Designing a nanobody against an Mrr-type restriction endonuclease domain

The target is a bacterial restriction endonuclease type IV Mrr domain-containing protein, and the binder is a nanobody. The site poses a mixed chemical problem. Target residues L25, L59, V92 and A113 offer greasy surface, but charged residues crowd around them: R52, R134 and K39 are positive, while E53, D56 and D111 are negative. A binder has to bury something oily here without setting like charges against each other.

Each variant below makes one swap in the baseline, the best design so far. The structures and the effects on binding all come from computer prediction; none has been measured in a laboratory. Residues are numbered sequentially along each chain.

Target sequence: MPEVHSWKIYEDAARQVLVDIRQLLGLSSVEGKQNSNGKSGTTWELDAKAWREGSDGFLVIEVRRRTSGGLKQEDIAAIAYRILDVGASGGVVVSPLPLQKGAKIVAATADIAHVLLSPESTTESYLAEFMGRRFLGATVVETVNATDTCDAEVFGAKSNGV

Starting nanobody: QVQLVESGGGLVQAGGSLRLSCAASGITVSDFAMAWYRQDPGKQRALVARISIAGIIDYDDSVKGRFTISRDNAKNTVHLQMNSLKPEDTAVYYCNADTVALFLRYWGQGTQVTVSS

Here is the predicted structure of the unmutated complex.
């Protein structure tokens, strides 16, 4: 019973964050938990479904409250197959810990965004943190593509033994 | 600076062929889902063909068997081979680069395709 309550509160917070930032993400709507038929002939229960603006299809949204470790490659691969099977354009996975290395690679290939959401955070703090990562990501991509720019992150992080 | 530059549009007779090309700079096409959209006057852009990051291809039903999307990672280009063209294929065609993972989307300027009967 306590696990069911914690899981539902986390899922509701994740959905609300996506609703709150949907315009910044190019989403026209975010729908709650629902079943979707797969091309395989099975049915999938999606934690949420987000429609993209401009008839660009929809995204599968999966919430995984796992606090014992980051999501593994196999966890993301299962979501990737689900995206394919329901005919989605991509997906969003919401979880409280960073993805493991293999999971990051599969997420990139399957076009899955990872939203890192701590169980103790508020919706407002998630929005601020998510917007910060999105701006930094876009800035870094533009900076690297401009070919004239170096930043301290590129010089510093790789020189230390990992 | 990200740019998608389309070419290969123009006027063609019904039953003819065109090959649209999209040259990308500032991004690597293999990191994005690449697509061609069309826009009819007064309507929203509609998907024609898409190739995912993983290389999975999807077509609108109206063009299946006539159009072929391809991606050349070495040249950083995407193409749309348009065969058996019909007057209803007349539209402005846009190259699109899209990744959900960063919620980034880029568009080309569009190229006019006109199919005369």
């Amino acid at each position: 019973m306590p696990e069911v309550h914690s899981w539902k509160i986390y899922e509701d917070a994740a959905r609300q964050v996506l609703v709150d930032i949907r315009q910044l993400l190019g989403l026209s709507s975010v729908e709650g938990k629902q079943n979707s038929n797969g091309k395989s002939g099975t049915t999938w229960e999606l934690d949420a479904k987000a429609w993209r603006e401009g008839s660009d299809g929809f995204l599968v949204i999966e919430v995984r409250r796992r606090t014992s470790g980051g999501l593994k490659q196999e966890d993301i691969a299962a979501i990737a197959y689900r995206i394919l099977d329901v005919g989605a354009s991509g997906g969003v996975v919401v979880s409280p810990l960073p993805l493991q290395k293999g999971a990051k690679i599969v997420a990139a290939t399957a076009d899955i965004a990872h939203v890192l959401l701590s169980p103790e955070s508020t919706t407002e703090s998630y929005l601020a943190e998510f917007m910060g990562r999105r701006f930094l990501g876009a800035t870094v991509v533009e900076t690297v593509n401009a070919t004239d720019t170096c930043d301290a992150e590129v010089f510093g992080a790789k020189s230390n033994g990992v | 600076q990200v740019q998608l530059v389309e070419s290969g549009g123009g006027l063609v007779q019904a039953g003819g062929s065109l090959r649209l090309s999209c040259a990308a700079s500032g991004i690597t096409v293999s990191d994005f889902a690449m697509a061609w959209y069309r826009q009819d006057p007064g309507k929203q852009r509609a998907l024609v063909a898409r190739i995912s990051i993983a290389g999975i291809i999807d077509y609108d039903d109206s063009v299946k068997g006539r159009f072929t999307i391809s991606r050349d990672n070495a040249k950083n280009t995407v193409h749309l081979q348009m065969n058996s063209l019909k007057p209803e294929d007349t539209a402005v065609y846009y190259c699109n680069a899209d990744t959900v993972a960063l919620f980034l989307r880029y568009w080309g300027q569009g190229t006019q395709v006109t199919v005369s009967s």

1. The first variant is L102E, in the binder's CDR3 loop. L102 makes only faint contact with the target's R134 and V141. Does L102E weaken the predicted interaction between the binder and the target?
Result: No, the predicted interaction tightens, and E102 joins the baseline. The backbone at 102 now hydrogen-bonds to the target's R134, and the binder's F103 reaches V92. An acid probably suits the neighbourhood of a positive arginine better than an oily leucine does, though the modelled bond comes from the backbone, not the new side chain.

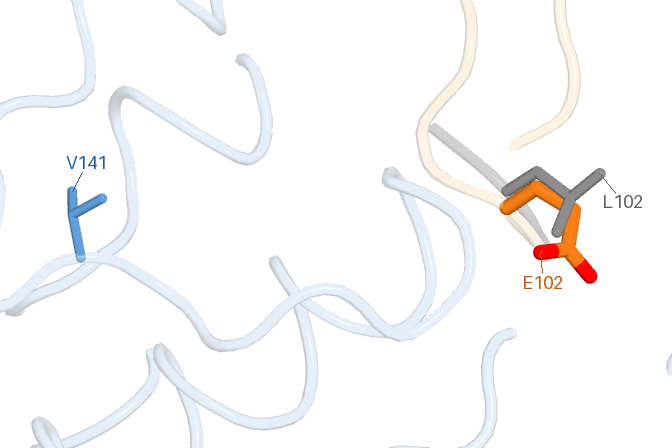
L102E in close-up, with the old side chain in gray, the new one in orange and the target's V141 in blue. These views use one predicted model apiece and draw its polar contacts as dashes; the text goes by what most predictions agree on, which may be fewer bonds.

2. Next is R105H, near the end of CDR3. R105 forms a salt bridge with the target's D56 but also sits close to R52, another positive charge. Is R105H deleterious to predicted binding of the target?
Result: Yes, deleterious by prediction, so R105 stays. H105 keeps no steady contact with the target, and the whole pose shifts. Histidine is shorter than arginine and often uncharged, so the likely cost is the lost salt bridge to D56.

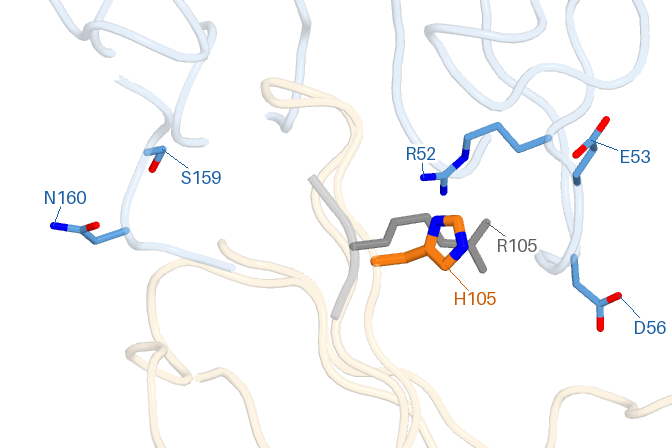
R105H beside the target's R52, E53 and D56, with S159 and N160 also drawn.

3. D98K reverses a charge in CDR3. D98 forms a salt bridge with the target's R52, although it also lies near D111, a like charge. Imagine a version of this binder that differs from the baseline only by D98K. How would its predicted affinity for the target compare?
Result: Much lower predicted affinity than the baseline, which keeps D98. The model no longer settles on a reliable placement, so there are no new contacts to interpret. The likely problem is that lysine sets a positive charge against R52 where there had been an attraction.

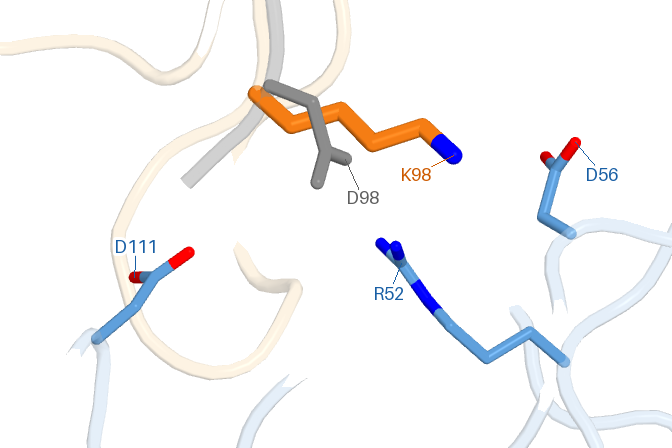
D98K laid onto the earlier design's pose, near the target's R52, D56 and D111.

4. V100E puts an acid in the middle of CDR3. V100 packs against the target's L59 and D111, and its backbone hydrogen-bonds to D111. Does V100E weaken the predicted interaction between the binder and the target?
Result: Yes, it weakens the predicted interaction severely, and V100 remains. Again the model gives no trustworthy pose. A negative side chain is a poor match for oily L59 and would probably be repelled by D111.

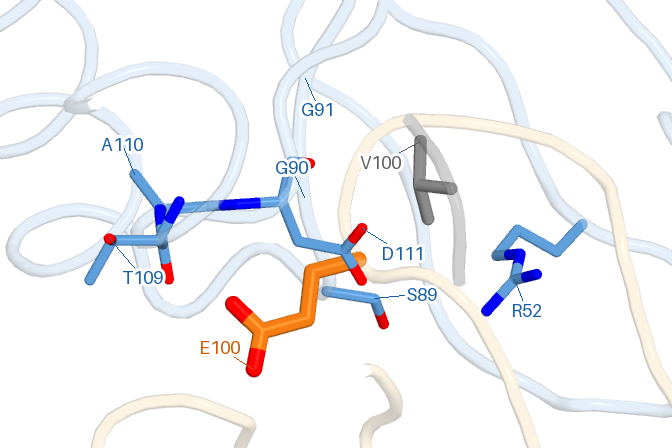
V100E laid onto the earlier design's pose, near the target's R52, S89, G90, G91, T109, A110 and D111.

5. F103S trades a large aromatic ring for a small polar group in CDR3. F103 packs against the target's L25, V92 and A113. Is F103S deleterious to predicted binding?
Result: Yes, it is predicted to be deleterious, and the baseline keeps F103. S103 only grazes L24 and L25, and the pose shifts. The binder's I56 picks up a contact with the target's L84, but that does not make up the difference. Serine is probably too small and too polar to fill this greasy patch.

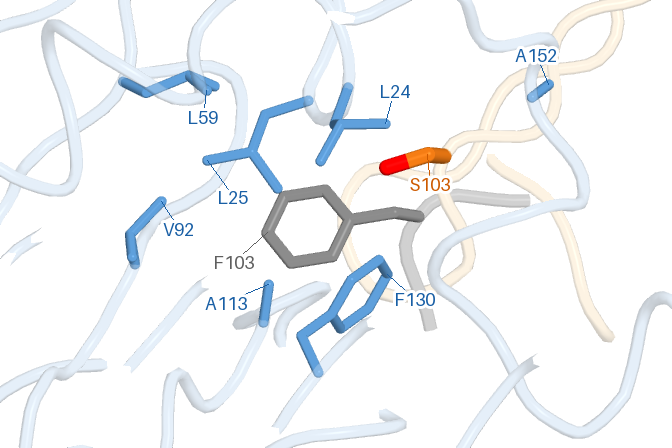
F103S against the target's L24, L25, L59, V92 and A113, with F130 and A152 nearby.

6. R105E returns to position 105, this time with the opposite charge. As before, R105 pairs with the target's D56 and crowds R52. Imagine a binder that differs from the baseline only by R105E. How would its predicted affinity compare?
Result: Comparable predicted affinity, so the baseline is unchanged. E105 forms a salt bridge with R52 in a shifted pose. The binder's framework also moves in: Y37 and Q44 pack on the target's S55, and the backbones of R45 and G54 hydrogen-bond. One salt bridge has replaced another, which may be why the result is level.

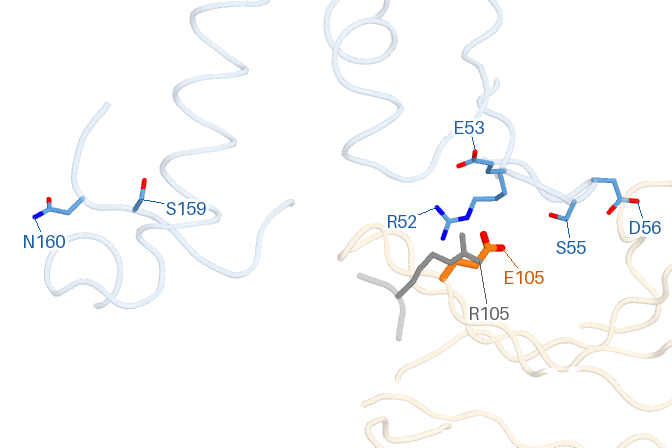
R105E beside the target's R52, E53, S55 and D56, with S159 and N160 also drawn.

7. R105Q tries a neutral polar side chain at the same place, where R105 has the same mixed surroundings. Does R105Q weaken the predicted interaction between the binder and the target?
Result: No, the predicted interaction tightens, and Q105 enters the baseline. Q105 packs on the target's R52, the pose shifts, and the binder's Y37, Q44 and R45 all pack on S55. Glutamine removes the clash of like charges with R52 while staying polar. That cannot be the full account, since glutamate removes it too and only breaks even.

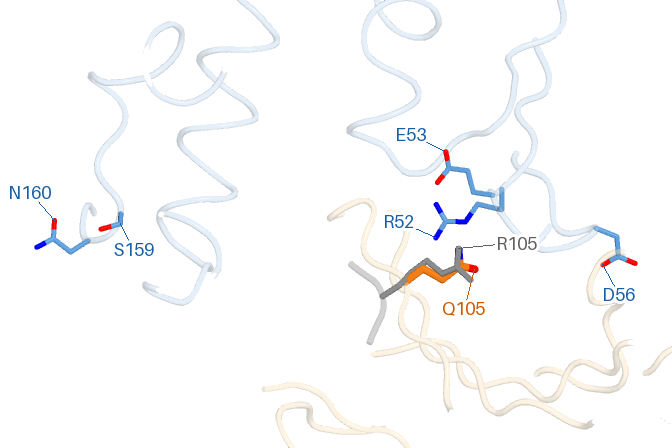
R105Q beside the target's R52, E53 and D56, with S159 and N160 also drawn.

8. R50Y moves to CDR2. The side chain of R50 hydrogen-bonds to the backbone of the target's A88. Is R50Y deleterious to predicted binding?
Result: Yes, strongly deleterious by prediction, and R50 stays. Y50 merely brushes S89, and contacts elsewhere disappear: Q44 and R45 leave S55, and Q105 leaves R52. Tyrosine lacks arginine's long, charged arm, so it probably cannot replace the lost hydrogen bond.

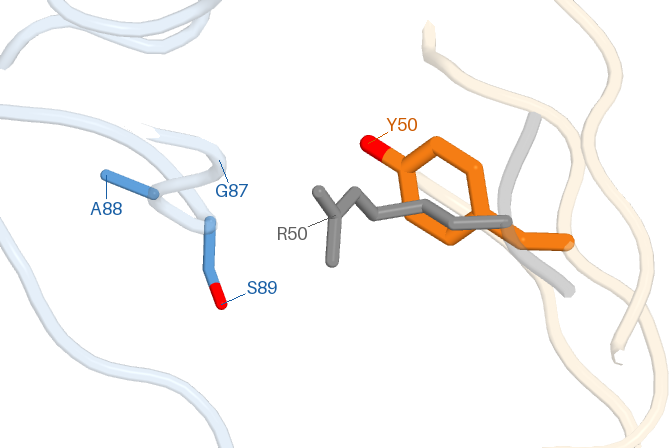
R50Y near the target's G87, A88 and S89.

9. A33S is a tiny change in CDR1, adding one hydroxyl. A33 has only a slight contact with the target's D111. Imagine a binder that differs from the baseline only by A33S. How would its predicted affinity compare?
Result: Roughly unchanged by prediction, and A33 is kept. S33 touches D111 just as lightly as alanine did. The two side chains are close in size, and the added hydroxyl finds no new partner in the model.

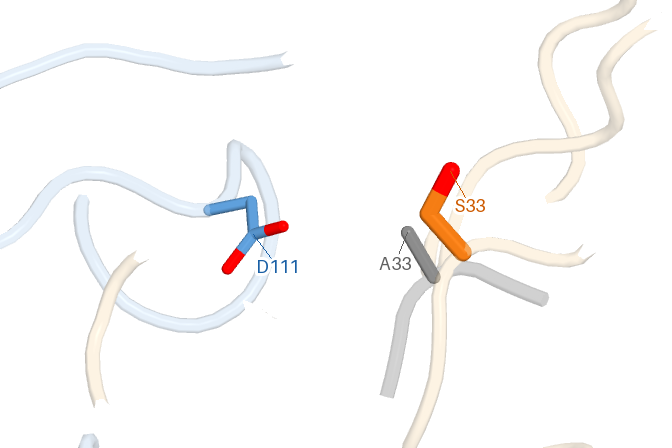
A33S near the target's D111.

10. F103Y keeps the aromatic ring in CDR3 and adds a hydroxyl. F103 packs against the target's L25, V92 and A113. Does F103Y weaken the predicted interaction between the binder and the target?
Result: No, the predicted interaction is essentially unaffected, and F103 stays in the baseline. Y103 holds on to L25 but not V92 or A113, while the binder's R50 now packs on S89. Keeping an aromatic ring appears to be enough here, in contrast to serine.

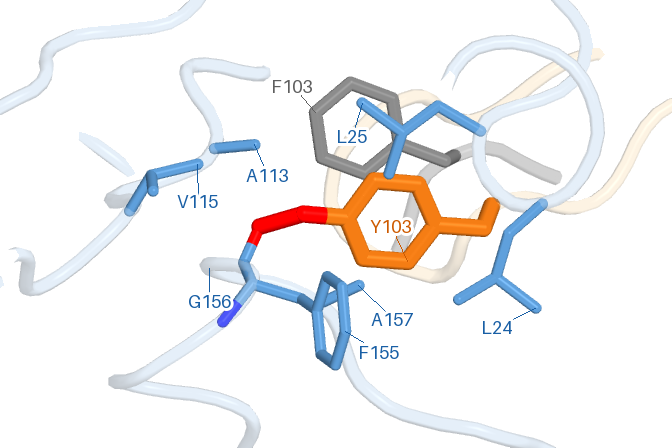
F103Y among the target's L24, L25, A113 and V115, with F155, G156 and A157 nearby.

11. D98Y swaps the CDR3 acid for a bulky aromatic. D98 still forms its salt bridge with the target's R52, close to D111. Is D98Y deleterious to predicted binding?
Result: Yes, strongly deleterious by prediction, and D98 remains. Y98 packs on R52 and L59, and V100 gains I112, but the pose shifts, with I53 leaving D111 and Q105 leaving R52. Contact with R52 survives without the opposite charge, which suggests that the charge is what matters.

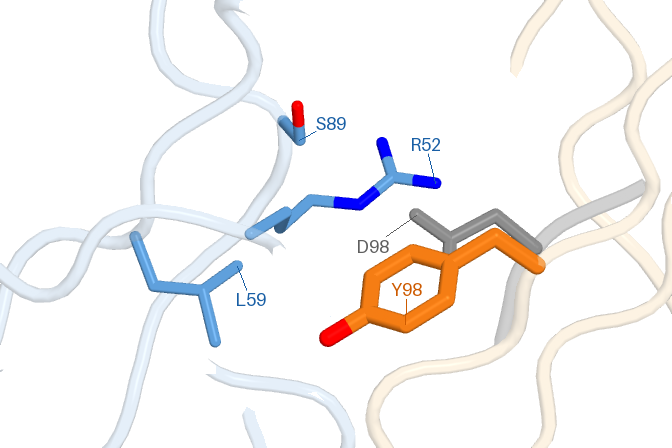
D98Y near the target's R52, L59 and S89.

12. L104D places an acid late in CDR3. L104 lightly touches the target's R52 and R134. Imagine a binder that differs from the baseline only by L104D. How would its predicted affinity compare?
Result: Comparable predicted affinity, and L104 is retained. D104 has the same light contacts with the same two arginines. An acid might be expected to profit from positive neighbours, but the model shows no salt bridge, which fits the flat outcome.

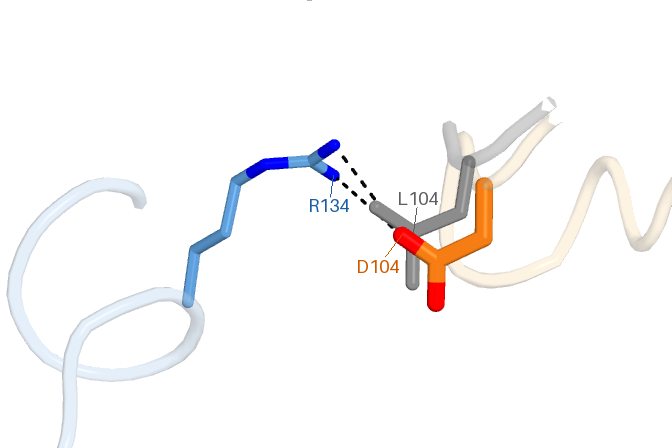
L104D near the target's R134.

13. D58F removes a charge from CDR2. D58 forms a salt bridge with the target's K39. Does D58F weaken the predicted interaction between the binder and the target?
Result: No, the predicted interaction is essentially unaffected, and D58 stays. F58 barely reaches K39, I53 no longer packs on D111, and V100 loses its backbone hydrogen bond there. Those losses alone would suggest a decline, so the contacts do not explain the level result.

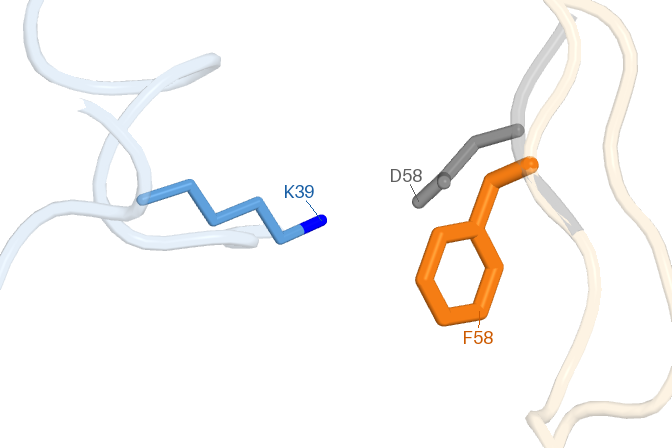
D58F near the target's K39.

14. D58Y tests another aromatic at the same CDR2 position, again giving up the salt bridge with the target's K39. Is D58Y deleterious to predicted binding?
Result: No, it is predicted to be neutral, and D58 is kept. Y58 has no steady contact, and the contacts of I53 and V100 with D111 go as they did with phenylalanine. This time R50 forms a salt bridge with D111 and F103 packs on V115, which may offset the losses.

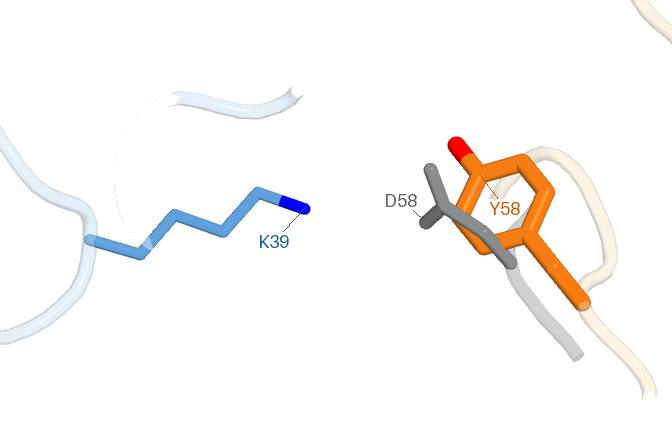
D58Y near the target's K39.

15. V100A trims the side chain in the middle of CDR3. V100 packs on the target's L59, G90 and D111, with a backbone hydrogen bond to D111. Imagine a binder that differs from the baseline only by V100A. How would its predicted affinity compare?
Result: Higher predicted affinity than the baseline, and A100 is carried forward. A100 keeps every one of those contacts. Around it, R50 packs on S89, F103 reaches L59, and the backbone of L104 hydrogen-bonds to R52, though Q105 no longer packs on R52. A smaller side chain may let its neighbours fit more closely.

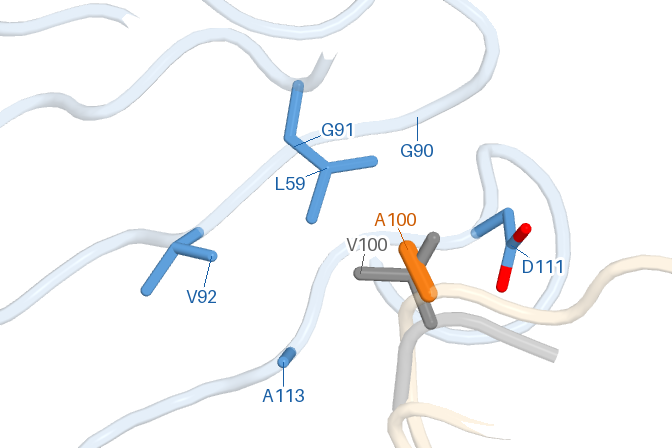
V100A near the target's L59, G90, G91, V92, D111 and A113.

16. A54S adds a hydroxyl in CDR2. A54 only skims the target's T109. Does A54S weaken the predicted interaction between the binder and the target?
Result: No, the predicted interaction is essentially unaffected, and A54 stays. S54 skims T109 in the same way. The change is small, and the new hydroxyl gains no hydrogen bond in the model.

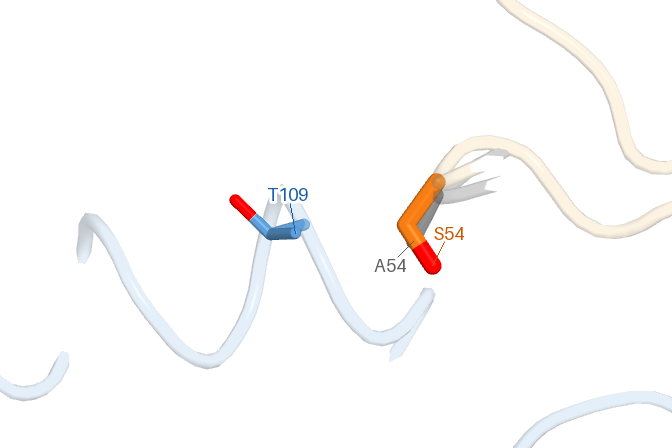
A54S near the target's T109.

17. I53Y exchanges an oily CDR2 side chain for a larger aromatic with a hydroxyl. I53 packs on the target's D111. Is I53Y deleterious to predicted binding?
Result: Yes, deleterious by prediction, and I53 stays. Yet Y53 packs on both T109 and D111 and hydrogen-bonds to D111, which looks richer on paper. The contacts do not explain the decline; tyrosine's extra bulk may carry a cost they fail to show.

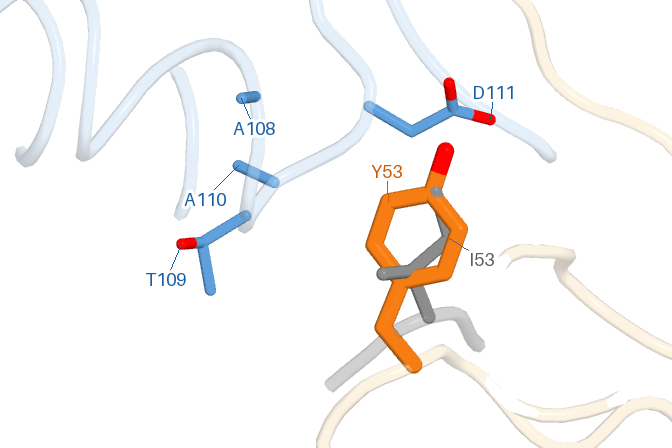
I53Y near the target's A108, T109, A110 and D111.

The overall best is the starting nanobody with L102E, R105Q and V100A, and its predicted binding is far better than the starting design's.

Final design: QVQLVESGGGLVQAGGSLRLSCAASGITVSDFAMAWYRQDPGKQRALVARISIAGIIDYDDSVKGRFTISRDNAKNTVHLQMNSLKPEDTAVYYCNADTAAEFLQYWGQGTQVTVSS

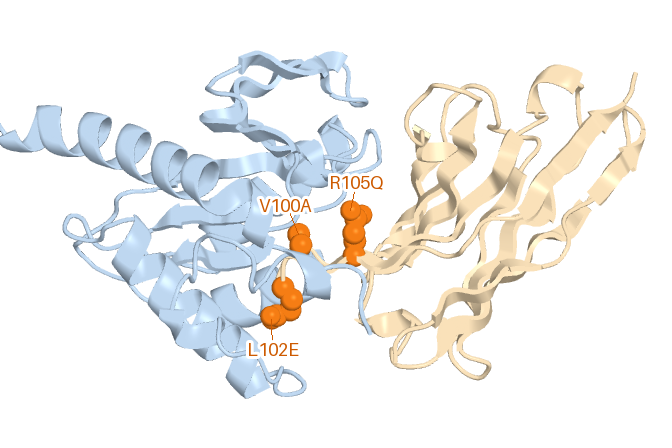
The whole final complex, with the target in pale blue, the binder in pale orange and the side chains that differ from the start as orange spheres.

What this target wants from a binder, as far as the predictions show, is a CDR3 that places charge and grease with care. Position 98 favors an acid facing the target's R52; both lysine and tyrosine are predicted to cost a great deal. Position 100 favors something small and uncharged beside L59 and D111: alanine beats valine, and glutamate fares badly. Position 103 needs an aromatic ring over the patch around L25, where phenylalanine and tyrosine come out level and serine falls short.

At 105, near both R52 and D56, neutral glutamine is the best of the residues tried. Arginine and glutamate trail it about equally, and histidine is worse than arginine. In the final model, Q105's side chain hydrogen-bonds to the backbone of E53. Glutamate at 102 is favored over leucine, though its modelled contact is through the backbone, so the reason is less certain.

In CDR2, the predictions favor keeping R50, whose side chain hydrogen-bonds to the target's backbone around G87 and A88, and prefer isoleucine to tyrosine at 53. The salt bridge from D58 to K39 looks dispensable, and the small or lightly touching positions 33, 54 and 104 tolerate the swaps tried. The main things to avoid are a positive charge at 98, a negative one at 100, and the loss of the ring at 103. A new contact is no guarantee of a gain: Y98 and Y53 both make contacts of their own, and both are predicted to bind less well.